# Designing a minibinder against a Bacillales zinc-finger protein

A tryptophan, the largest of side chains, sits beside a tyrosine on a helix near the end of our target, a zinc-finger-containing protein from Bacillales. The rest of the site mixes leucines and methionines with many lysines and arginines. Every structure and binding effect here is computed, not measured.

Target sequence: MRKERQIHCQGESFWEGYDLNCPYCHRPTQFLTSLEYYGRDFGANVYACIPCGASVGTHRRSKRPLGTMANAELRGLRKQAHNLFDPLWKNKLMGRTAAYTILRKMMGLSKEQAHIGMFNKGQCLVLIEILSRYWNSPNTTNHAKGDTNNV

Starting binder, 93 residues in three helices: PPDSSSDSESDLRYDLLEEEEEEPDDEDINDDQLIPIIRRKLRKLERALEALEARGPDAENRAEIVTLSFAIQLLKDMLRILERRERRRAAAQ

Predicted complex (target, then binder):
């Protein structure tokens, strides 16, 4: 059965800004431009739940969210995970595809799940703990010292 | 709704970085294919570290040495795990 018999394409705002509910309070989110939310225009938009402090950005020129909504704590954890992980490919130590393959193998994740913007708190904490050990490893310190007088 | 504006912008930037390149499908890279890739990368990184250490320390060299050491140690551990799996697979034949 058809639900809509006489629908005019009116150019109305059928893109209203609560396609998403907040995962913390389950209420509809506000849809805001990046200018409204951040004070700068990045060409992208934001779904926000102000009471919970949860948000997620969108793809440029799109209403599709980039990942899952996250409160300030989870966003901070995702940022920390990025800061530890991204140097593998941003500093050209390896290709981005290879870096994400290593991430998937390290975390036991599928390709769909290996997107830090989709990580929950537990996944962030695991990745941060794993990578932090390598950044602060005694082997890293010994390696830096091992160029000396073994002659 | 103002957070620290710099923190909020950083969150959006990180999310956008994951969109900027669409990667080819490589979900099926097996251990056999990954081992030689890691070995080649590891040799390249080790040579780069040795060259940096030979130049003597300064603040920029120290930061790059730490970053290279991070990647080298991670790859060494990954390689050890993958090579053990391959030895067990070969012995089971």
């Amino acid at each position: 059965m058809r639900k809509e018999r006489q629908i005019h394409c009116q150019g109305e705002s059928f893109w209203e800004g609560y396609d998403l509910n907040c995962p913390y309070c389950h209420r509809p989110t506000q849809f805001l431009t990046s200018l409204e939310y951040y004070g700068r225009d990045f060409g992208a938009n934001v779904y926000a739940c102000i009471p919970c402090g949860a948000s997620v950005g969108t793809h440029r020129r799109s209403k599709r969210p980039l990942g899952t909504m996250a409160n300030a704590e989870l966003r901070g954890l995702r940022k920390q995970a990025h800061n530890l992980f991204d140097p593998l490919w941003k500093n050209k130590l390896m290709g981005r595809t290879a870096a994400y393959t290593i991430l998937r193998k390290m975390m036991g994740l599928s390709k769909e799940q290996a997107h830090i913007g989709m990580f929950n708190k537990g996944q962030c904490l695991v990745l941060i703990e794993i990578l932090s050990r390598y950044w602060n490893s005694p082997n890293t310190t010994n390696h830096a010292k091992g160029d000396t007088n073994n002659v | 709704p103002p957070d620290s504006s710099s923190d909020s912008e950083s969150d959006l930037r990180y999310d956008l970085l994951e969109e900027e390149e669409e990667e080819p499908d490589d979900e099926d890279i097996n251990d056999d294919q990954l081992i030689p890739i890691i070995r080649r990368k590891l040799r390249k990184l080790e040579r780069a570290l040795e060259a940096l250490e030979a130049r003597g320390p300064d603040a920029e060299n120290r930061a790059e040495i730490v970053t290279l050491s991070f990647a080298i140690q991670l790859l060494k551990d990954m390689l050890r795990i993958l090579e053990r799996r391959e030895r067990r697979r070969a012995a089971a034949q």

Each mutant alters the template, meaning the best binder so far.

## 1. L17F

What does L17F do in the binder's first helix? It is predicted to be neutral and is not kept. Leucine only grazes the target's K90, whereas phenylalanine lies against its F42 and R60. However, the pose shifts and binder L16 leaves target L66, which may cancel the gain.

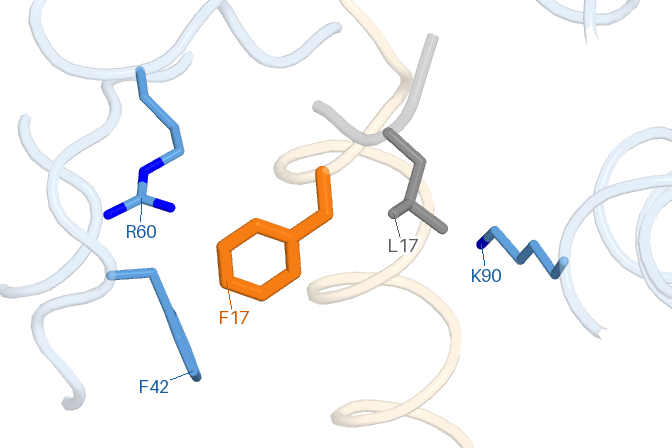
L17F near target F42, R60 and K90, with the old side chain gray, the new one orange and target residues blue. The close-ups each come from a single predicted structure, whose polar contacts are dashed; the text goes by what most predictions agree on, which may be fewer bonds.

## 2. E19Y and E22Y

What if two glutamates become tyrosines, through E19Y and E22Y? The modelled interface improves, and this becomes the template. As the pose shifts, position 19 trades the target's H59 and L66 for H82. Position 22, previously without a steady partner, meets target R96, Y100 and H115. Aromatic rings plausibly suit these flat side chains, but neither mutation can be credited alone.

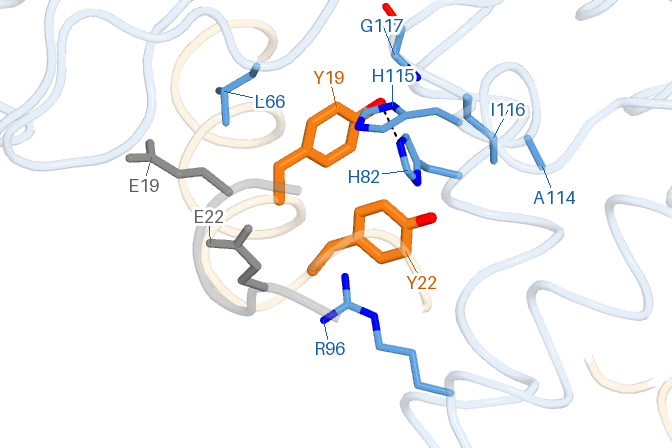
E19Y and E22Y near target L66, H82, R96 and H115, with the old binder laid onto the new pose.

## 3. L74Y

How does a tyrosine fare in the third helix, as L74Y? Predicted affinity falls sharply. Leucine nestles against the target's L88, L131 and Y134. Tyrosine loses Y134, reaches M94, I102 and M106, and hydrogen-bonds to the target backbone at A99 and L103. Despite these additions, the bulky, polar-tipped ring probably fits this greasy hollow poorly.

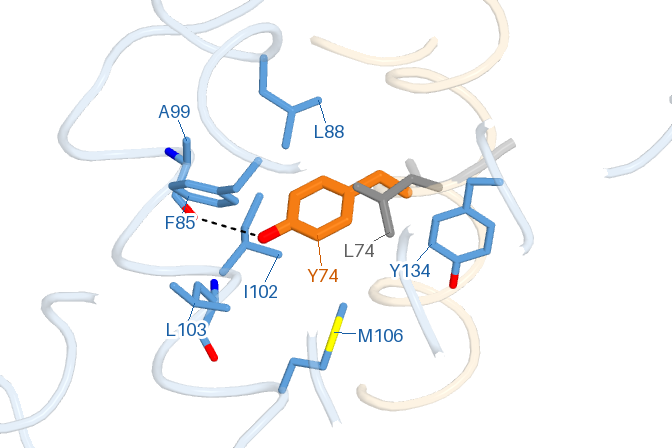
L74Y among target L88, A99, I102, L103, M106 and Y134.

## 4. D31N

And D31N, which swaps an acid for its amide in the second helix? This mutant ranks far worse, and no reliable pose emerges. Aspartate forms a salt bridge with the target's K105. Asparagine is similar in size but uncharged, so the charge is probably what matters.

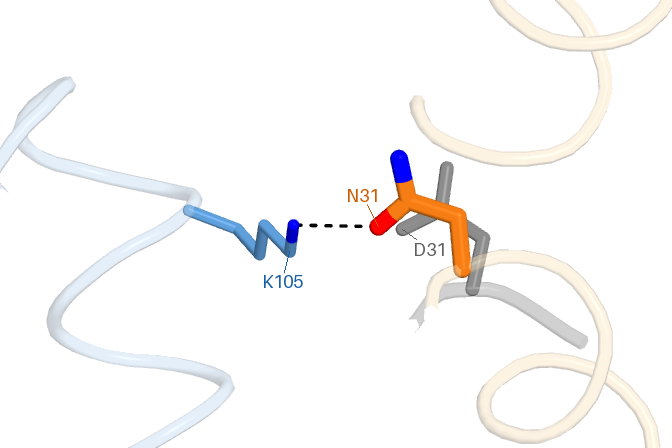
D31N beside target K105.

## 5. L34D

What happens when L34D adds an acid one turn along? The modelled interface deteriorates badly. Leucine rests against the target's K105, and aspartate adds a salt bridge to it. But the pose shifts, binder D31 loses its own bridge to K105, and binder Y22 leaves target Y100. The two acids may compete for one lysine.

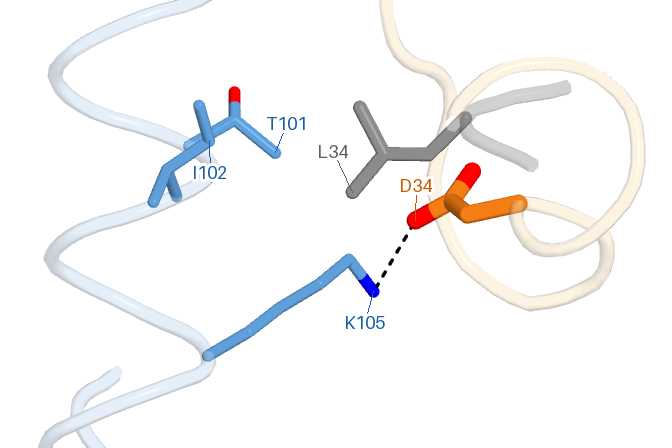
L34D near target T101, I102 and K105.

## 6. P2G

Does P2G, at the binder's N-terminus, change anything? The ranking holds, and so does the template. Proline touches the target's Y37, while glycine finds no lasting partner and the pose shifts. That peripheral contact appears dispensable.

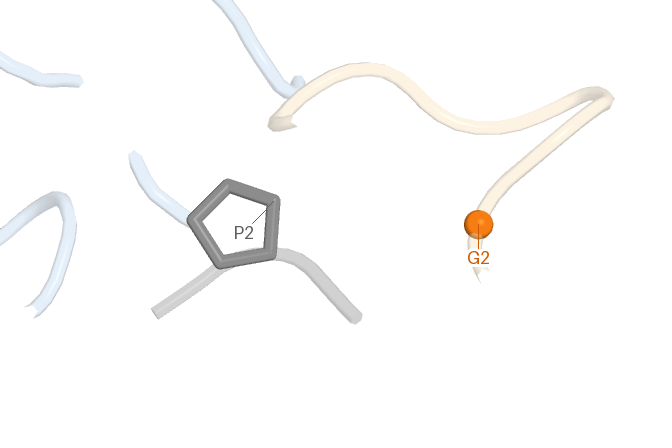
P2G, with the old binder laid onto the new pose and no target residue close enough to draw.

## 7. E20R

What about reversing a charge in the first helix with E20R? It is predicted to be neutral and is left behind. Glutamate lies against the target's R60, whereas arginine ends up near its R96. The like charges might be expected to repel, and the contacts do not explain why this is tolerated.

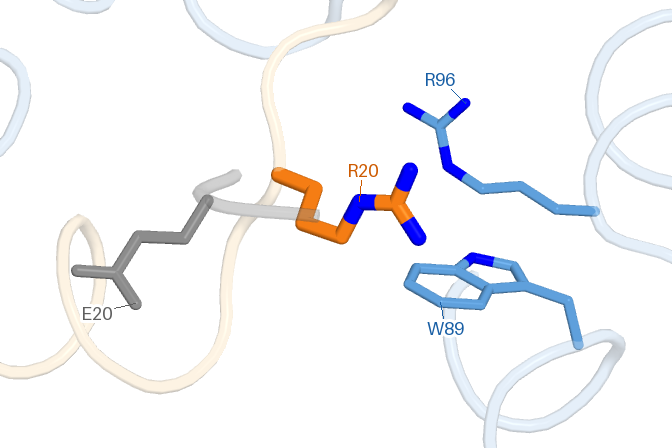
E20R near target W89 and R96, with the old binder laid onto the new pose.

## 8. L16M and F70T

How do L16M and F70T fare together? The mutant is a much poorer predicted binder, with no trustworthy pose. In the template, binder L16 touches target F42, and binder F70 sits among target L88, L131, Y134 and W135. Small, polar threonine seems unlikely to replace that ring in the third helix, although the pairing leaves the blame uncertain.

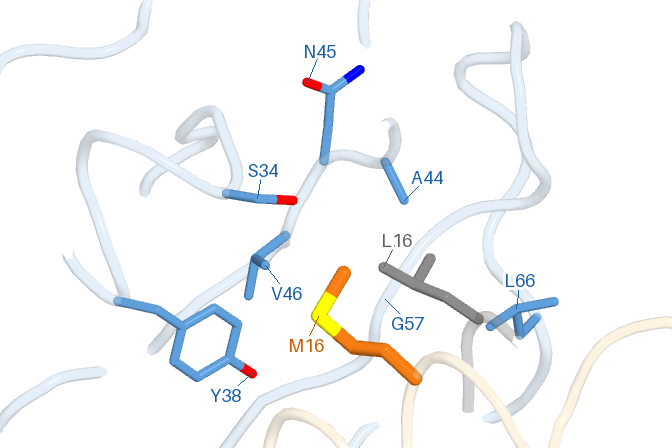
L16M near target Y38, A44, V46 and L66.

## 9. E20D

Suppose E20D keeps the charge but shortens the side chain: what then? Predicted affinity is about unchanged, and the template stays. The pose shifts, and aspartate only brushes the target's R96 where glutamate lay on R60. With arginine also tolerated, position 20 seems undemanding.

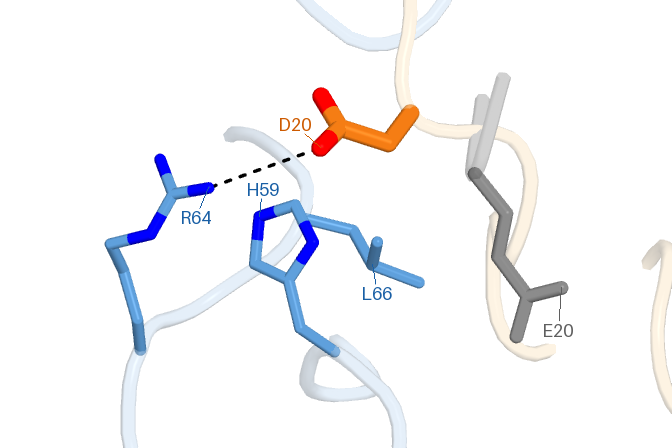
E20D near target H59, R64 and L66, with the old binder laid onto the new pose.

## 10. D25S and D28A

What follows when D25S and D28A remove two acids from the loop after the first helix? The mutant ranks worse. Serine retains a backbone hydrogen bond to the target's K111 but loses the bond to T97. Alanine gives up both a salt bridge with target R104 and packing on K111. Losing charge beside these basic residues is a plausible cause, though the pose also moves and neither mutation is isolated.

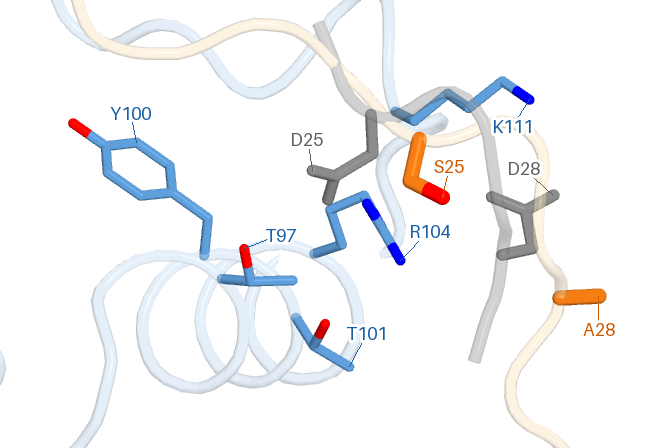
D25S and D28A near target T97, R104 and K111.

## 11. Y19R

Where does Y19R take us? The modelled interface is about as good as before, so tyrosine stays. Arginine leaves the target's H82 and barely reaches R96. In the shifted pose, binder Y14 takes over H82 and binder D15 meets target L66, perhaps compensating.

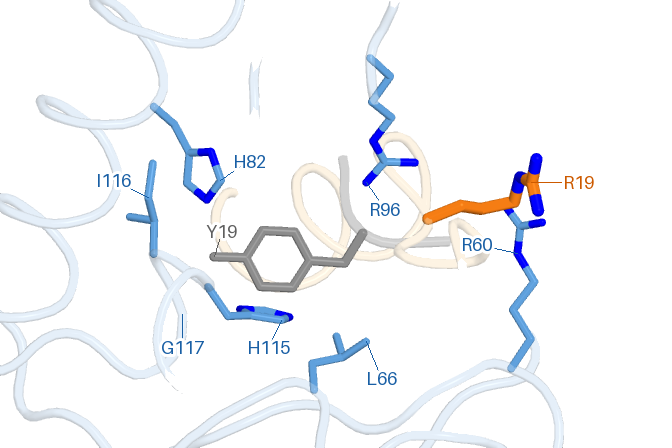
Y19R near target L66, H82, R96 and H115.

## 12. L45T

What is the effect of L45T in the second helix? It is predicted to be strongly deleterious. Leucine packs against the target's L93, which threonine scarcely reaches. A shorter, polar side chain probably leaves this hydrophobic spot uncovered, and it also suits a helix less well.

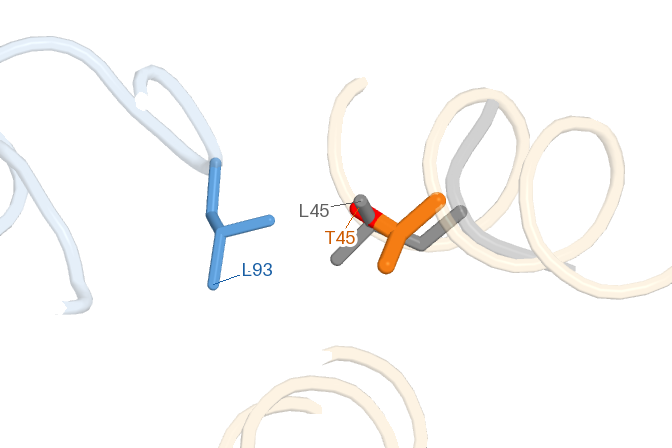
L45T beside target L93.

## 13. L45M

And L45M at the same position? This one ranks level with the template and is not adopted. Methionine keeps the contact with the target's L93, while binder L75 reaches target I102 in a shifted pose. Set beside threonine, this suggests a need for nonpolar reach more than an exact shape.

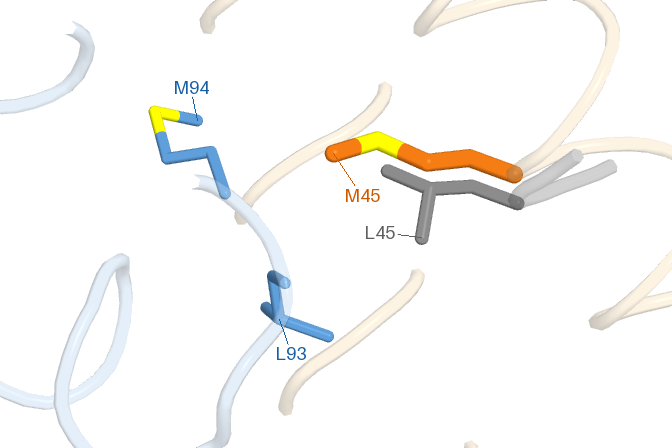
L45M near target L93 and M94.

## 14. I29Y

What does I29Y do in the binder's loop? Predicted affinity rises, and the mutation joins the template. Isoleucine lies on the target's T97 and T101, and tyrosine on T97 and A98. The pose adjusts, and binder D28 gains a hydrogen bond to target T101. A broad ring may cover these small side chains better.

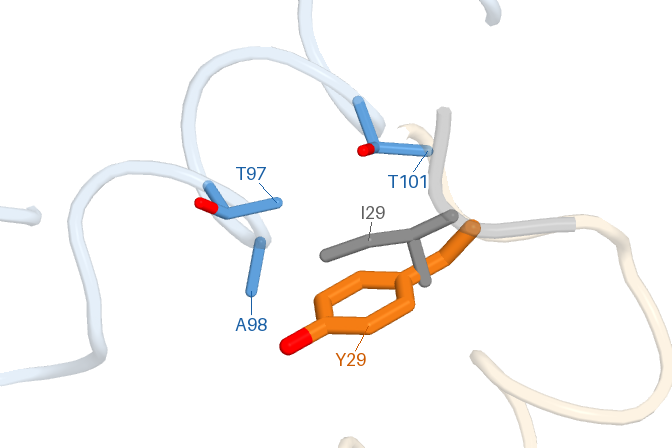
I29Y near target T97, A98 and T101.

## 15. D25P

How does a proline fare in this loop, as D25P? The mutant is a better predicted binder and is kept. In the current template, aspartate makes only glancing contact with the target's T97 and K111, whereas proline settles against T97 and Y100. Its ring offers a nonpolar surface and may also stiffen the loop.

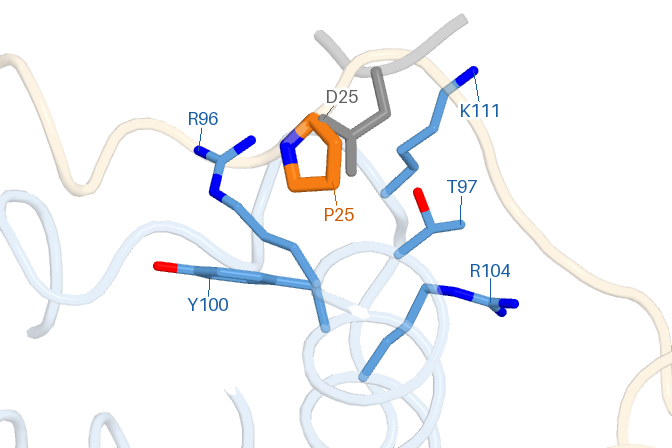
D25P near target T97, Y100 and K111.

## What this target wants

The best design carries E19Y, E22Y, D25P and I29Y. It ranks far better than the start, and its interface is predicted with confidence.

Final sequence: PPDSSSDSESDLRYDLLEYEEYEPPDEDYNDDQLIPIIRRKLRKLERALEALEARGPDAENRAEIVTLSFAIQLLKDMLRILERRERRRAAAQ

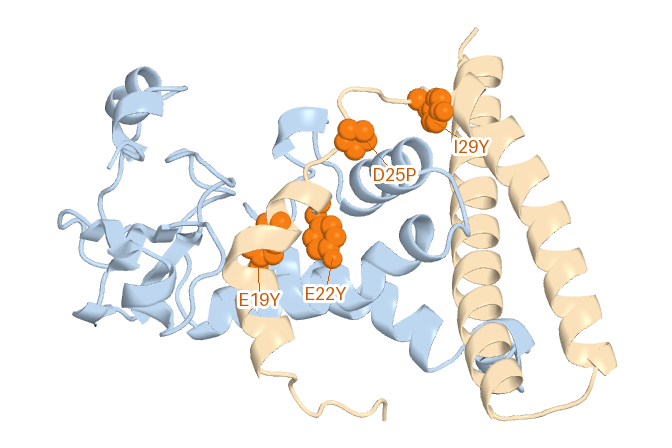
The final complex, with the target pale blue, the binder pale orange and side chains that differ from the start as orange spheres.

The predictions favor a hydrophobic core against the target's L88, L131, Y134 and W135, supplied by binder F70 and L74. They also favor a long nonpolar side chain, leucine or methionine, at binder position 45 against target L93.

Along the target's basic edge, they favor well-placed acids: binder D31 for K105 and, less certainly, binder D28 for R104. Rings at binder positions 25 and 29 suit target T97, A98 and Y100. The first helix appears more forgiving at positions 17, 19 and 20, and its Y22 has no steady contact in the final model.

The changes to avoid, according to these models, are tyrosine at binder position 74, threonine at 45, loss of the charge at 31, and a competing acid at 34, where leucine is preferred.